Biochemist: The target is a DUF952 domain-containing protein from Alphaproteobacteria, or possibly one domain of it.

Target sequence: MPLIFKIESESVWREAVATGWYAGADVDRSDGFVHFSTAQQITETAQRHFRGRAGLLAVAFEASDFGDRLVWEPSRGGALFPHLYPAAEGARIGLDPTRALWTMELPLGSDGVPIIPDRILAC

Starting minibinder: SEAERKKQAFRAFLNSLTRAERAEFFAILMELYRTGDEAAYRAKRDAFLETLGGRVSVAEFDALIEYGLGYLDGNPYD

A model of the two together, with the target as the first chain:
């Protein structure tokens, strides 16, 4: 099972750590699951959806740690993307932030696209 | 807006399905997306709708699939 990544605001992630729950981004709550990217997907995700945004982290997780909550579903271009569903019907979306393996800052590039560090791309 | 209602209907439908049913929905969608074979699609749609026991009409399902085809081609959040 690969590492999977969440791009999130540093301030939002710090708040999640402080409170003990990461409740997802607006799009996650709207869609009903937490969206992730693999190492092969994250560059295009940053380019398409995070252009111009400073103060971002990539947060790394072990996909197998989520068990059957993590579902690989078709999305952009028919490719499979990892989606983290609630633990049970009626439960809130999100995750315990102590599941994070590590984080990396995504500095904003001169072209306005967040830069994905080589450490992430090598996963 | 109509676009927002279509997105919400699509998500509500998917969230109403069991995991097995959702996997079958995506299998049907992906085959139509990859092949464009409308006769094969209609056969699989009809069989799938039978298993759903009238939860959604043929017309409603066709509209959800049409939305899904555009979703795969568009700029959806991953």
């Amino acid at each position: 099972m690969p590492l999977i990544f969440k791009i999130e605001s540093e301030s939002v992630w710090r708040e999640a750590v402080a409170t003990g729950w990461y409740a997802g981004a607006d799009v996650d709550r709207s869609d009903g699951f937490v969206h992730f990217s693999t190492a092969q997907q994250i560059t295009e995700t940053a380019q398409r959806h995070f252009r111009g945004r400073a103060g971002l982290l990539a947060v790394a997780f072990e996909a197998s740690d989520f068990g059957d909550r993590l579902v690989w579903e078709p999305s952009r271009g028919g490719a499979l993307f990892p989606h983290l569903y609630p633990a049970a019907e009626g439960a809130r979306i999100g995750l315990d932030p102590t599941r994070a393996l590590w984080t990396m800052e995504l500095p904003l590039g001169s072209d306005g696209v967040p830069i994905i560090p080589d450490r992430i791309l090598a996963c | 807006s109509e676009a927002e209602r279509k997105k919400q209907a699509f998500r509500a439908f998917l969230n109403s399905l069991t995991r097995a049913e959702r996997a079958e929905f995506f299998a049907i969608l992906m085959e139509l997306y990859r092949t464009g074979d409308e006769a094969a699609y209609r056969a699989k749609r009809d069989a799938f709708l039978e298993t759903l026991g009238g939860r959604v009409s043929v017309a409603e399902f066709d509209a959800l699939i049409e939305y899904g085809l555009g979703y795969l081609d568009g700029n959806p959040y991953d």

Structural biologist: All structures and effects here come from comparing computed models of the complex, not from measurements.

Biochemist: What does Phe26Asp do in the binder's second helix?

Structural biologist: It is predicted to weaken binding. Phe26 rests against the target's Glu73 and Pro74, while the mutant has no reliable placement on the target. Aromatic rings pair well with proline, so losing the ring is a likely cause.

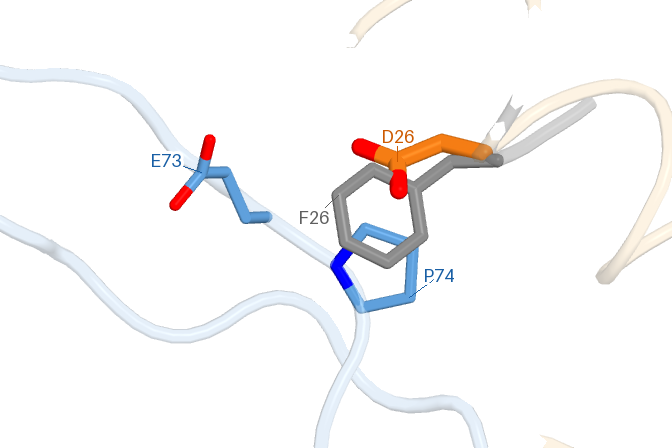
Phe26Asp beside the target's Glu73 and Pro74, with the old side chain gray, the new one orange and target residues blue. Each close-up shows one of several predicted models, with close polar atoms joined by dashes; only those that persist from model to model count as bonds in the text.

Biochemist: How about Asn15Tyr/Tyr33Gln?

Structural biologist: Predicted affinity decreases sharply. Asn15, in the first helix, only brushes the target's Asp31 and Tyr85, and Tyr33, in the second, grazes its Gly77 and Gly78. Such light contacts don't explain why the mutant's position becomes uncertain, and neither mutation can be singled out.

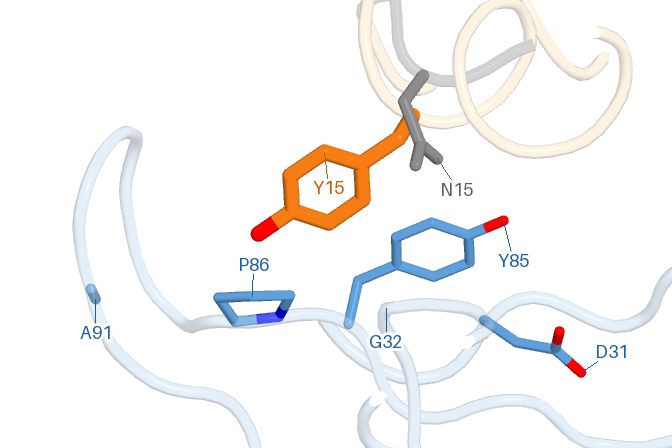
Asn15Tyr near the target's Asp31, Gly32 and Tyr85.

Biochemist: And Phe26Lys/Met30Phe, a helical turn apart?

Structural biologist: The pair is predicted to destabilize the complex greatly. In the baseline, Phe26 and Met30 both lean on the target's Pro74, with Met30 also reaching its Gly78. No dependable arrangement emerges for the mutant, so a ring at binder position 30 apparently cannot stand in for one at 26.

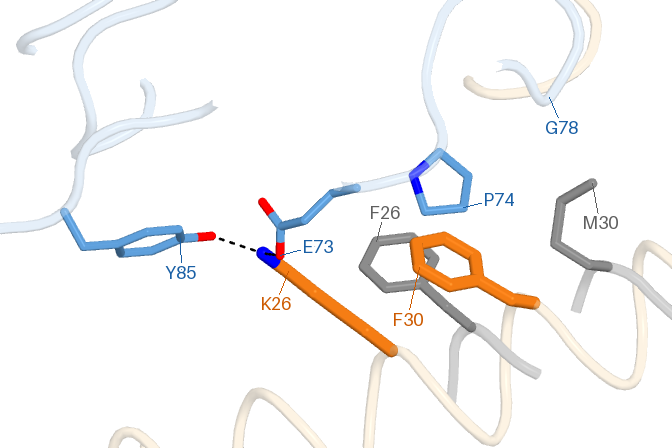
Phe26Lys/Met30Phe with the target's Glu73, Pro74 and Gly78.

Biochemist: What happens with Tyr71Phe/Gly74Ala?

Structural biologist: The predicted effect is negative. Tyr71, in the fourth helix, hydrogen-bonds to the target's Ser75, and phenylalanine lacks the hydroxyl for that. The binder's Gly74, just touching the target's Arg48, may give the final loop a bend that alanine resists. Either could underlie the mutant's poorly defined docking.

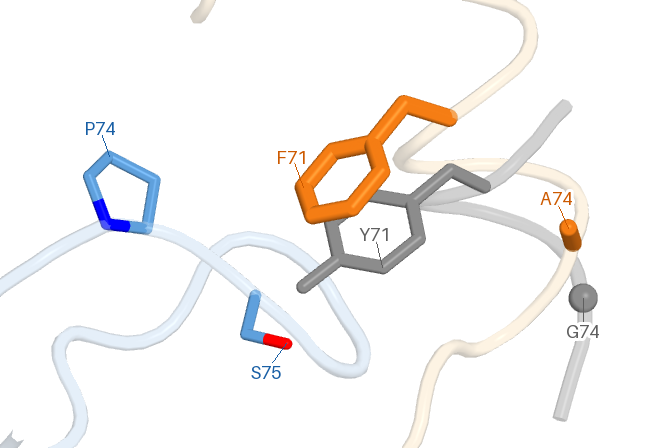
Tyr71Phe/Gly74Ala with the target's Pro74 and Ser75.

Biochemist: What about the aromatic pair Arg11Tyr/Met30Trp?

Structural biologist: It is predicted to diminish binding. Arg11, in the first helix, forms a salt bridge with the target's Asp31 and lies against its Phe33. Tyrosine gives up that charge, while tryptophan replaces the flexible methionine at the target's Pro74. The mutant cannot be placed with certainty, and the two effects are inseparable.

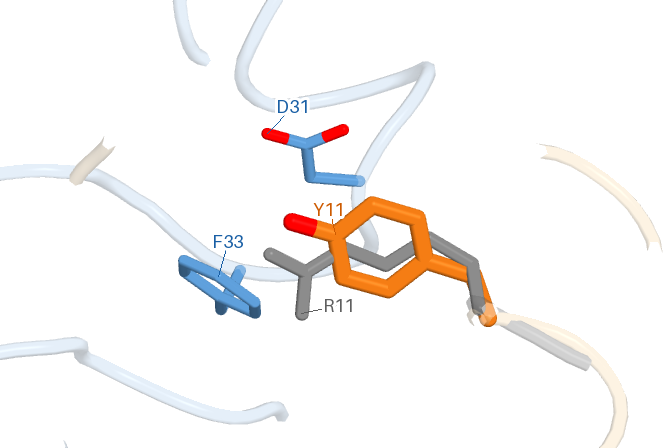
Arg11Tyr laid onto the baseline's pose, near the target's Asp31 and Phe33.

Biochemist: How does Leu32Tyr/Tyr33His fare?

Structural biologist: Predicted affinity decreases. Leu32, in the second helix, has no lasting contact with the target, and Tyr33 merely skims the target's Gly77 and Gly78. The mutant's binding mode is unresolved, and these contacts offer little explanation.

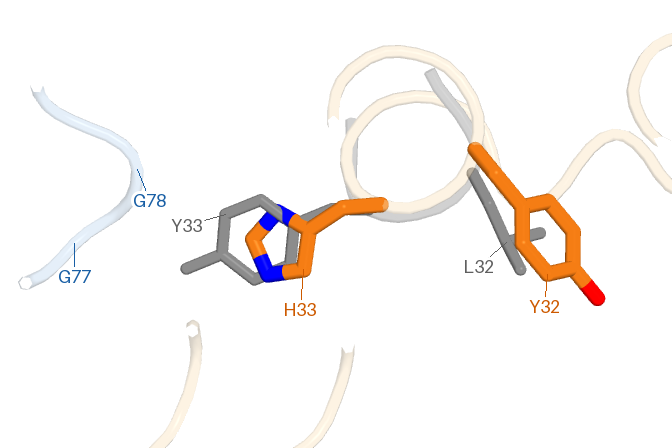
Leu32Tyr/Tyr33His near the target's Gly77 and Gly78.

Biochemist: And Arg11Val by itself?

Structural biologist: It is predicted to destabilize the complex, which no longer takes a clear shape. Short, neutral valine cannot reproduce the salt bridge to the target's Asp31. Tyrosine also lacks the charge, so I infer that this position favors a long, positive side chain.

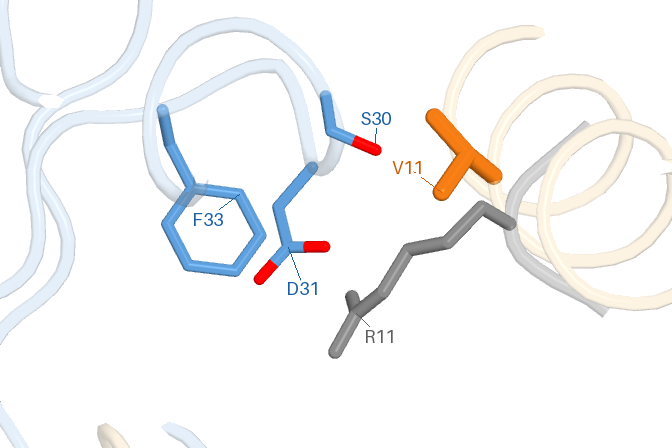
Arg11Val near the target's Ser30, Asp31 and Phe33.

Biochemist: What does Phe26Leu do?

Structural biologist: The predicted effect is strongly negative, worse than for aspartate, and the docking is again unreliable. Leucine is hydrophobic but offers no flat face to the target's Glu73 and Pro74. The ring itself seems to matter, though the contacts don't explain why leucine fares worse.

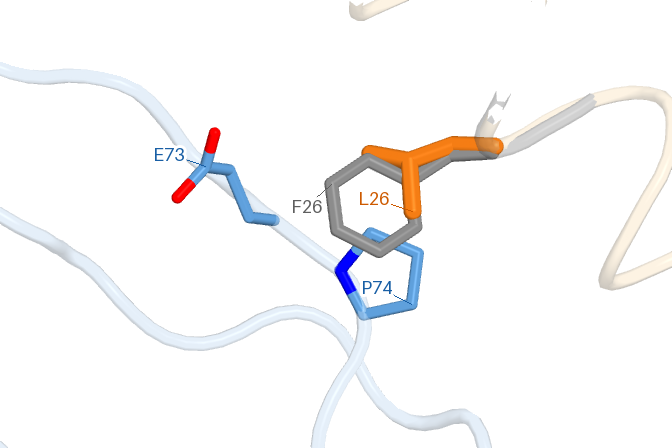
Phe26Leu laid onto the baseline's pose, beside the target's Glu73 and Pro74.

Biochemist: What comes of Met30Arg/Leu72Phe?

Structural biologist: They are predicted to weaken binding. Leu72, in the fourth helix, nestles against the target's Pro74 and Ser75 and makes a backbone-to-backbone hydrogen bond with its Gly77. A ring could disturb that fit, or arginine could be a poor substitute for Met30's nonpolar contact. With no trustworthy geometry, both remain possible.

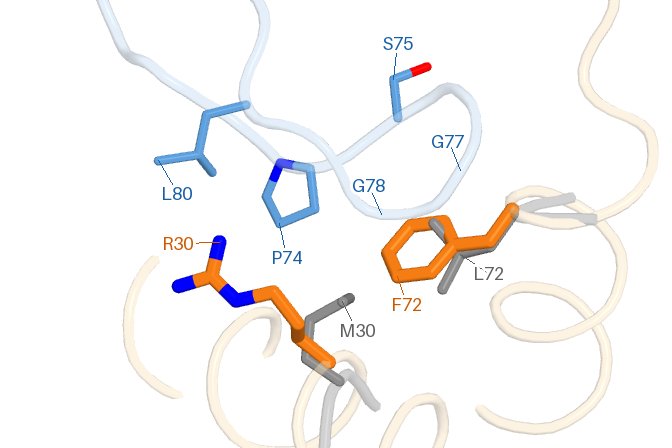
Met30Arg/Leu72Phe with the target's Pro74, Ser75, Gly77 and Gly78.

Biochemist: And Tyr33Glu alone?

Structural biologist: Predicted affinity decreases steeply, and the binder finds no settled position. Tyrosine's faint contact with the target's Gly77 and Gly78 hardly accounts for that. Glycines expose their backbone, and a carboxylate, unable to donate hydrogen bonds, may sit badly near carbonyl oxygens.

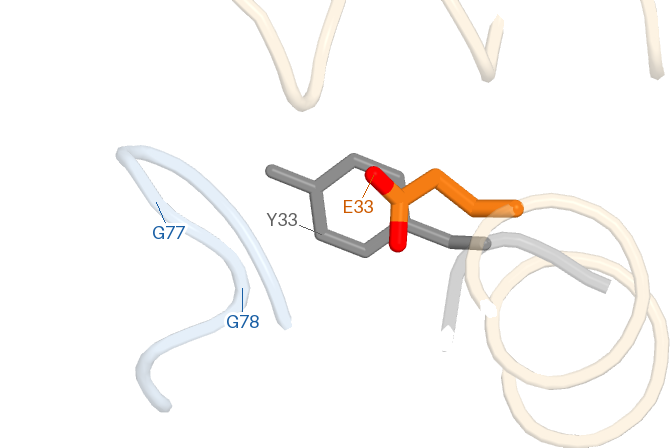
Tyr33Glu near the target's Gly77 and Gly78.

Biochemist: How about Asn15Trp/Arg22Met?

Structural biologist: This mutant is predicted to diminish binding, and its placement is doubtful. Arg22, in the second helix, makes a salt bridge with the target's Glu73 and lies against its Tyr85. Methionine cannot pair with the acid, but tryptophan also adds bulk where Asn15 scarcely meets the target, so either may contribute.

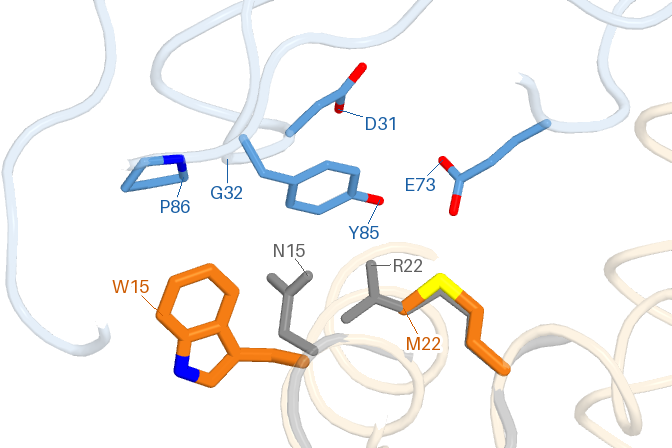
Asn15Trp/Arg22Met laid onto the baseline's pose, near the target's Asp31, Glu73 and Tyr85.

Biochemist: What does Met30Phe do on its own?

Structural biologist: It is predicted to weaken binding severely, leaving no credible docked structure. Methionine's flexible, unbranched chain probably molds to the target's Pro74 and Gly78 better than a rigid ring. This mutation alone could account for the Phe26Lys/Met30Phe result.

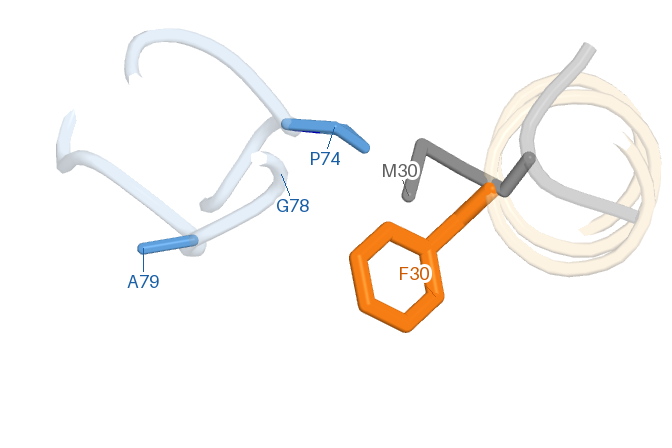
Met30Phe beside the target's Pro74, Gly78 and Ala79.

Biochemist: And Asn75Asp, in the binder's final loop?

Structural biologist: Predicted affinity increases, and this mutant becomes the baseline. Asn75 hydrogen-bonds to the target's Arg48, whereas aspartate packs against it and forms a salt bridge. Adding a complementary charge with almost no change in shape probably explains the gain. Nearby, the binder's Tyr77 picks up contact with the target's Thr45, and its Asp78 with the target's Phe36.

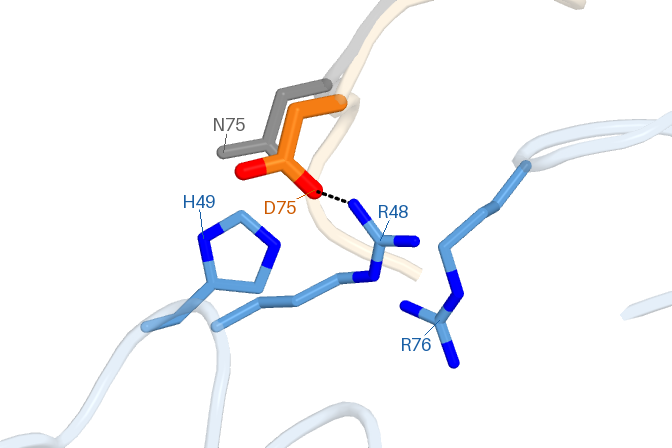
Asn75Asp with the target's Arg48, His49 and Arg76.

Biochemist: From that baseline, what does Met30Glu/Asp75Leu do?

Structural biologist: The predicted effect is heavily negative, with no well-defined complex. Leucine cannot keep the salt bridge to the target's Arg48, and glutamate puts a charge where Met30 covers the target's Pro74 and Gly78. Their separate shares are unknown.

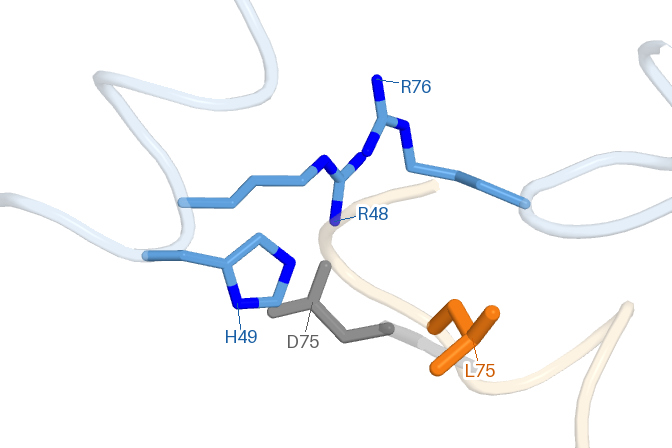
Asp75Leu laid onto the baseline's pose, near the target's Arg48, His49 and Arg76.

Biochemist: What about Asn15Met?

Structural biologist: It is predicted to destabilize the complex. Asn15 sits at the edge of the target's Asp31, but methionine settles against its Tyr85 and the binder shifts. The binder's Lys7 gains a hydrogen bond to the backbone of the target's Ser30. Meanwhile Arg11 moves to the target's Gly32 and Tyr85, abandoning Phe33 and the Asp31 salt bridge. The new contacts apparently don't repay that loss.

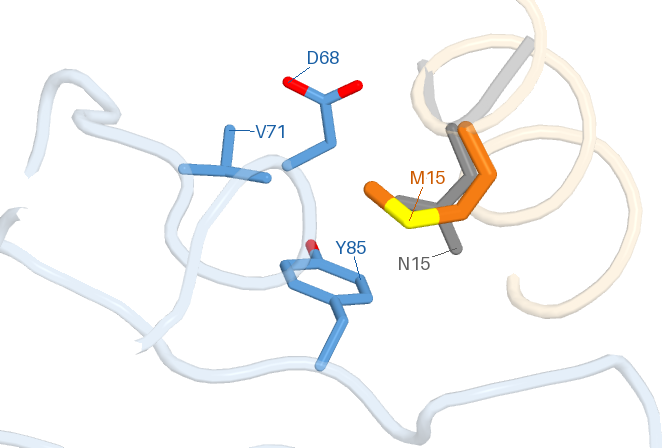
Asn15Met with the old binder laid onto the new pose, near the target's Asp68, Val71 and Tyr85.

Biochemist: And Val58Pro/Gly68Ala, both in the fourth helix?

Structural biologist: They are predicted to diminish binding drastically, and the docking becomes uncertain. Neither original residue touches the target consistently, so contacts don't explain it. Proline might distort the helix, or alanine might crowd the binder's own packing.

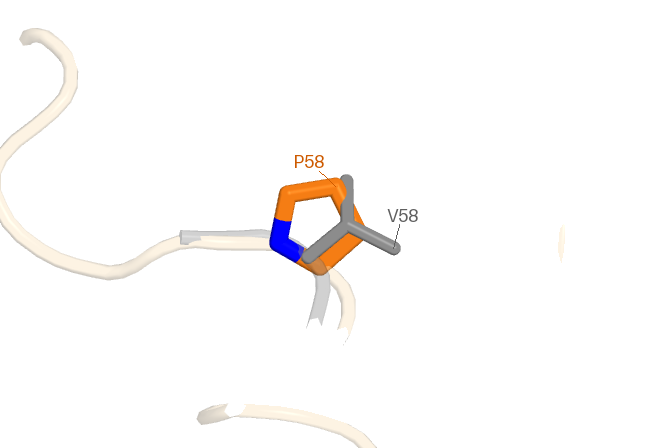
Val58Pro laid onto the baseline's pose, with no target residue close enough to draw.

Biochemist: What happens with Glu4Lys/Tyr33Arg?

Structural biologist: The pair is predicted to boost binding greatly and becomes the baseline. Tyr33 rests on the target's Gly77, whereas arginine hydrogen-bonds to that residue's backbone. A long, positive donor may suit this spot better than glutamine, histidine or glutamate. The binder's Asn15 also gains a hydrogen bond to the backbone of the target's Asp31. Position 4, in the first helix, makes no regular target contact before or after, but neither mutation appears alone, so the credit stays with the pair.

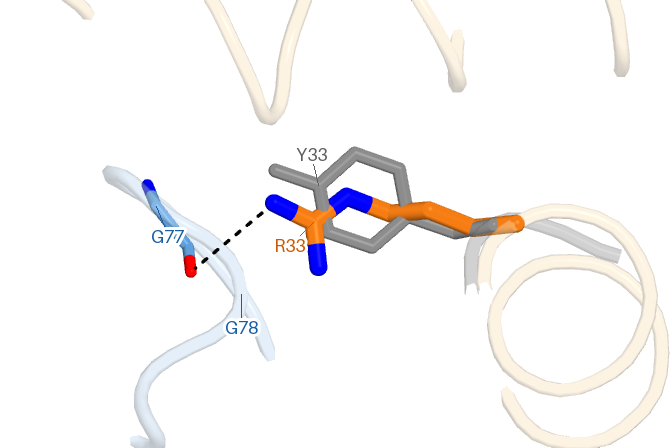
Tyr33Arg beside the target's Gly77 and Gly78.

Biochemist: And Arg22Asn?

Structural biologist: Predicted affinity decreases substantially. In this baseline, Arg22 bridges to the target's Glu73 and both packs against and hydrogen-bonds to its Tyr85. Asparagine is short and neutral, and the mutant cannot be positioned reliably. As with methionine, the missing charged group is a plausible cause.

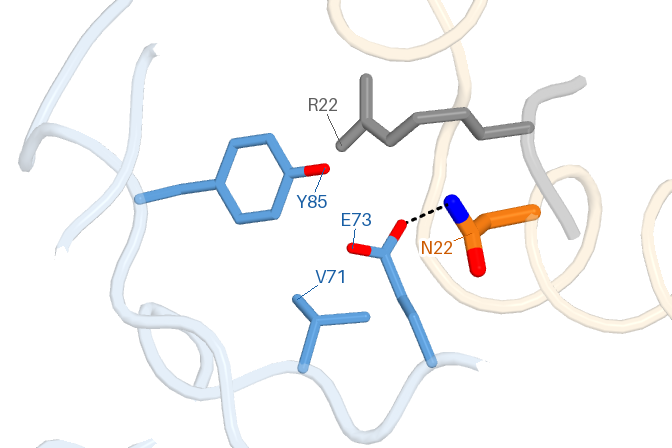
Arg22Asn near the target's Val71, Glu73 and Tyr85.

Biochemist: Which design comes out best overall?

Structural biologist: The one carrying Glu4Lys/Tyr33Arg/Asn75Asp. Its interface is modelled with confidence, and its predicted affinity is far above that of the starting design.

Final sequence: SEAKRKKQAFRAFLNSLTRAERAEFFAILMELRRTGDEAAYRAKRDAFLETLGGRVSVAEFDALIEYGLGYLDGDPYD

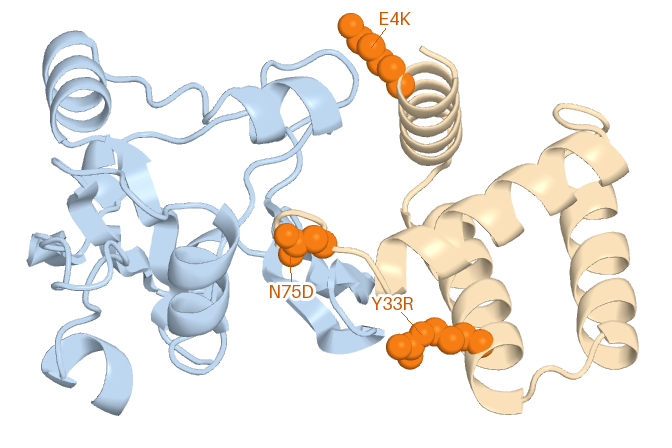
The whole final complex, with the target pale blue, the binder pale orange and side chains that differ from the start as orange spheres.

Biochemist: So what does this target want from a binder?

Structural biologist: The predictions favor matched charges: the binder's Arg11 against the target's Asp31, Arg22 against its Glu73, and Asp75 against its Arg48. Around the target's Pro74, they favor the binder's aromatic Phe26 and flexible Met30, alongside Leu72 and the hydroxyl-bearing Tyr71, whose roles are less isolated. Hydrogen bonds to the target's backbone also feature, from a small polar Asn15 and from Arg33, the latter introduced together with Lys4.

Other binder contacts are never varied, so their support is only structural. Arg19 meets the target's Asp68 and Val71, and Pro76 its His49 and Arg76. Tyr77 sits among the target's Val27, His35, Thr45, His49 and Phe50, while Asp78 hydrogen-bonds to its Ser37 and Thr45 and forms a salt bridge with its Arg76.

In the binder, the predictions argue against removing the charge at 11 or 22, losing the ring at 26, and placing phenylalanine at 30, glutamate at 33 or a larger hydrophobic residue at 15. They also favor caution in the fourth helix, even away from the interface.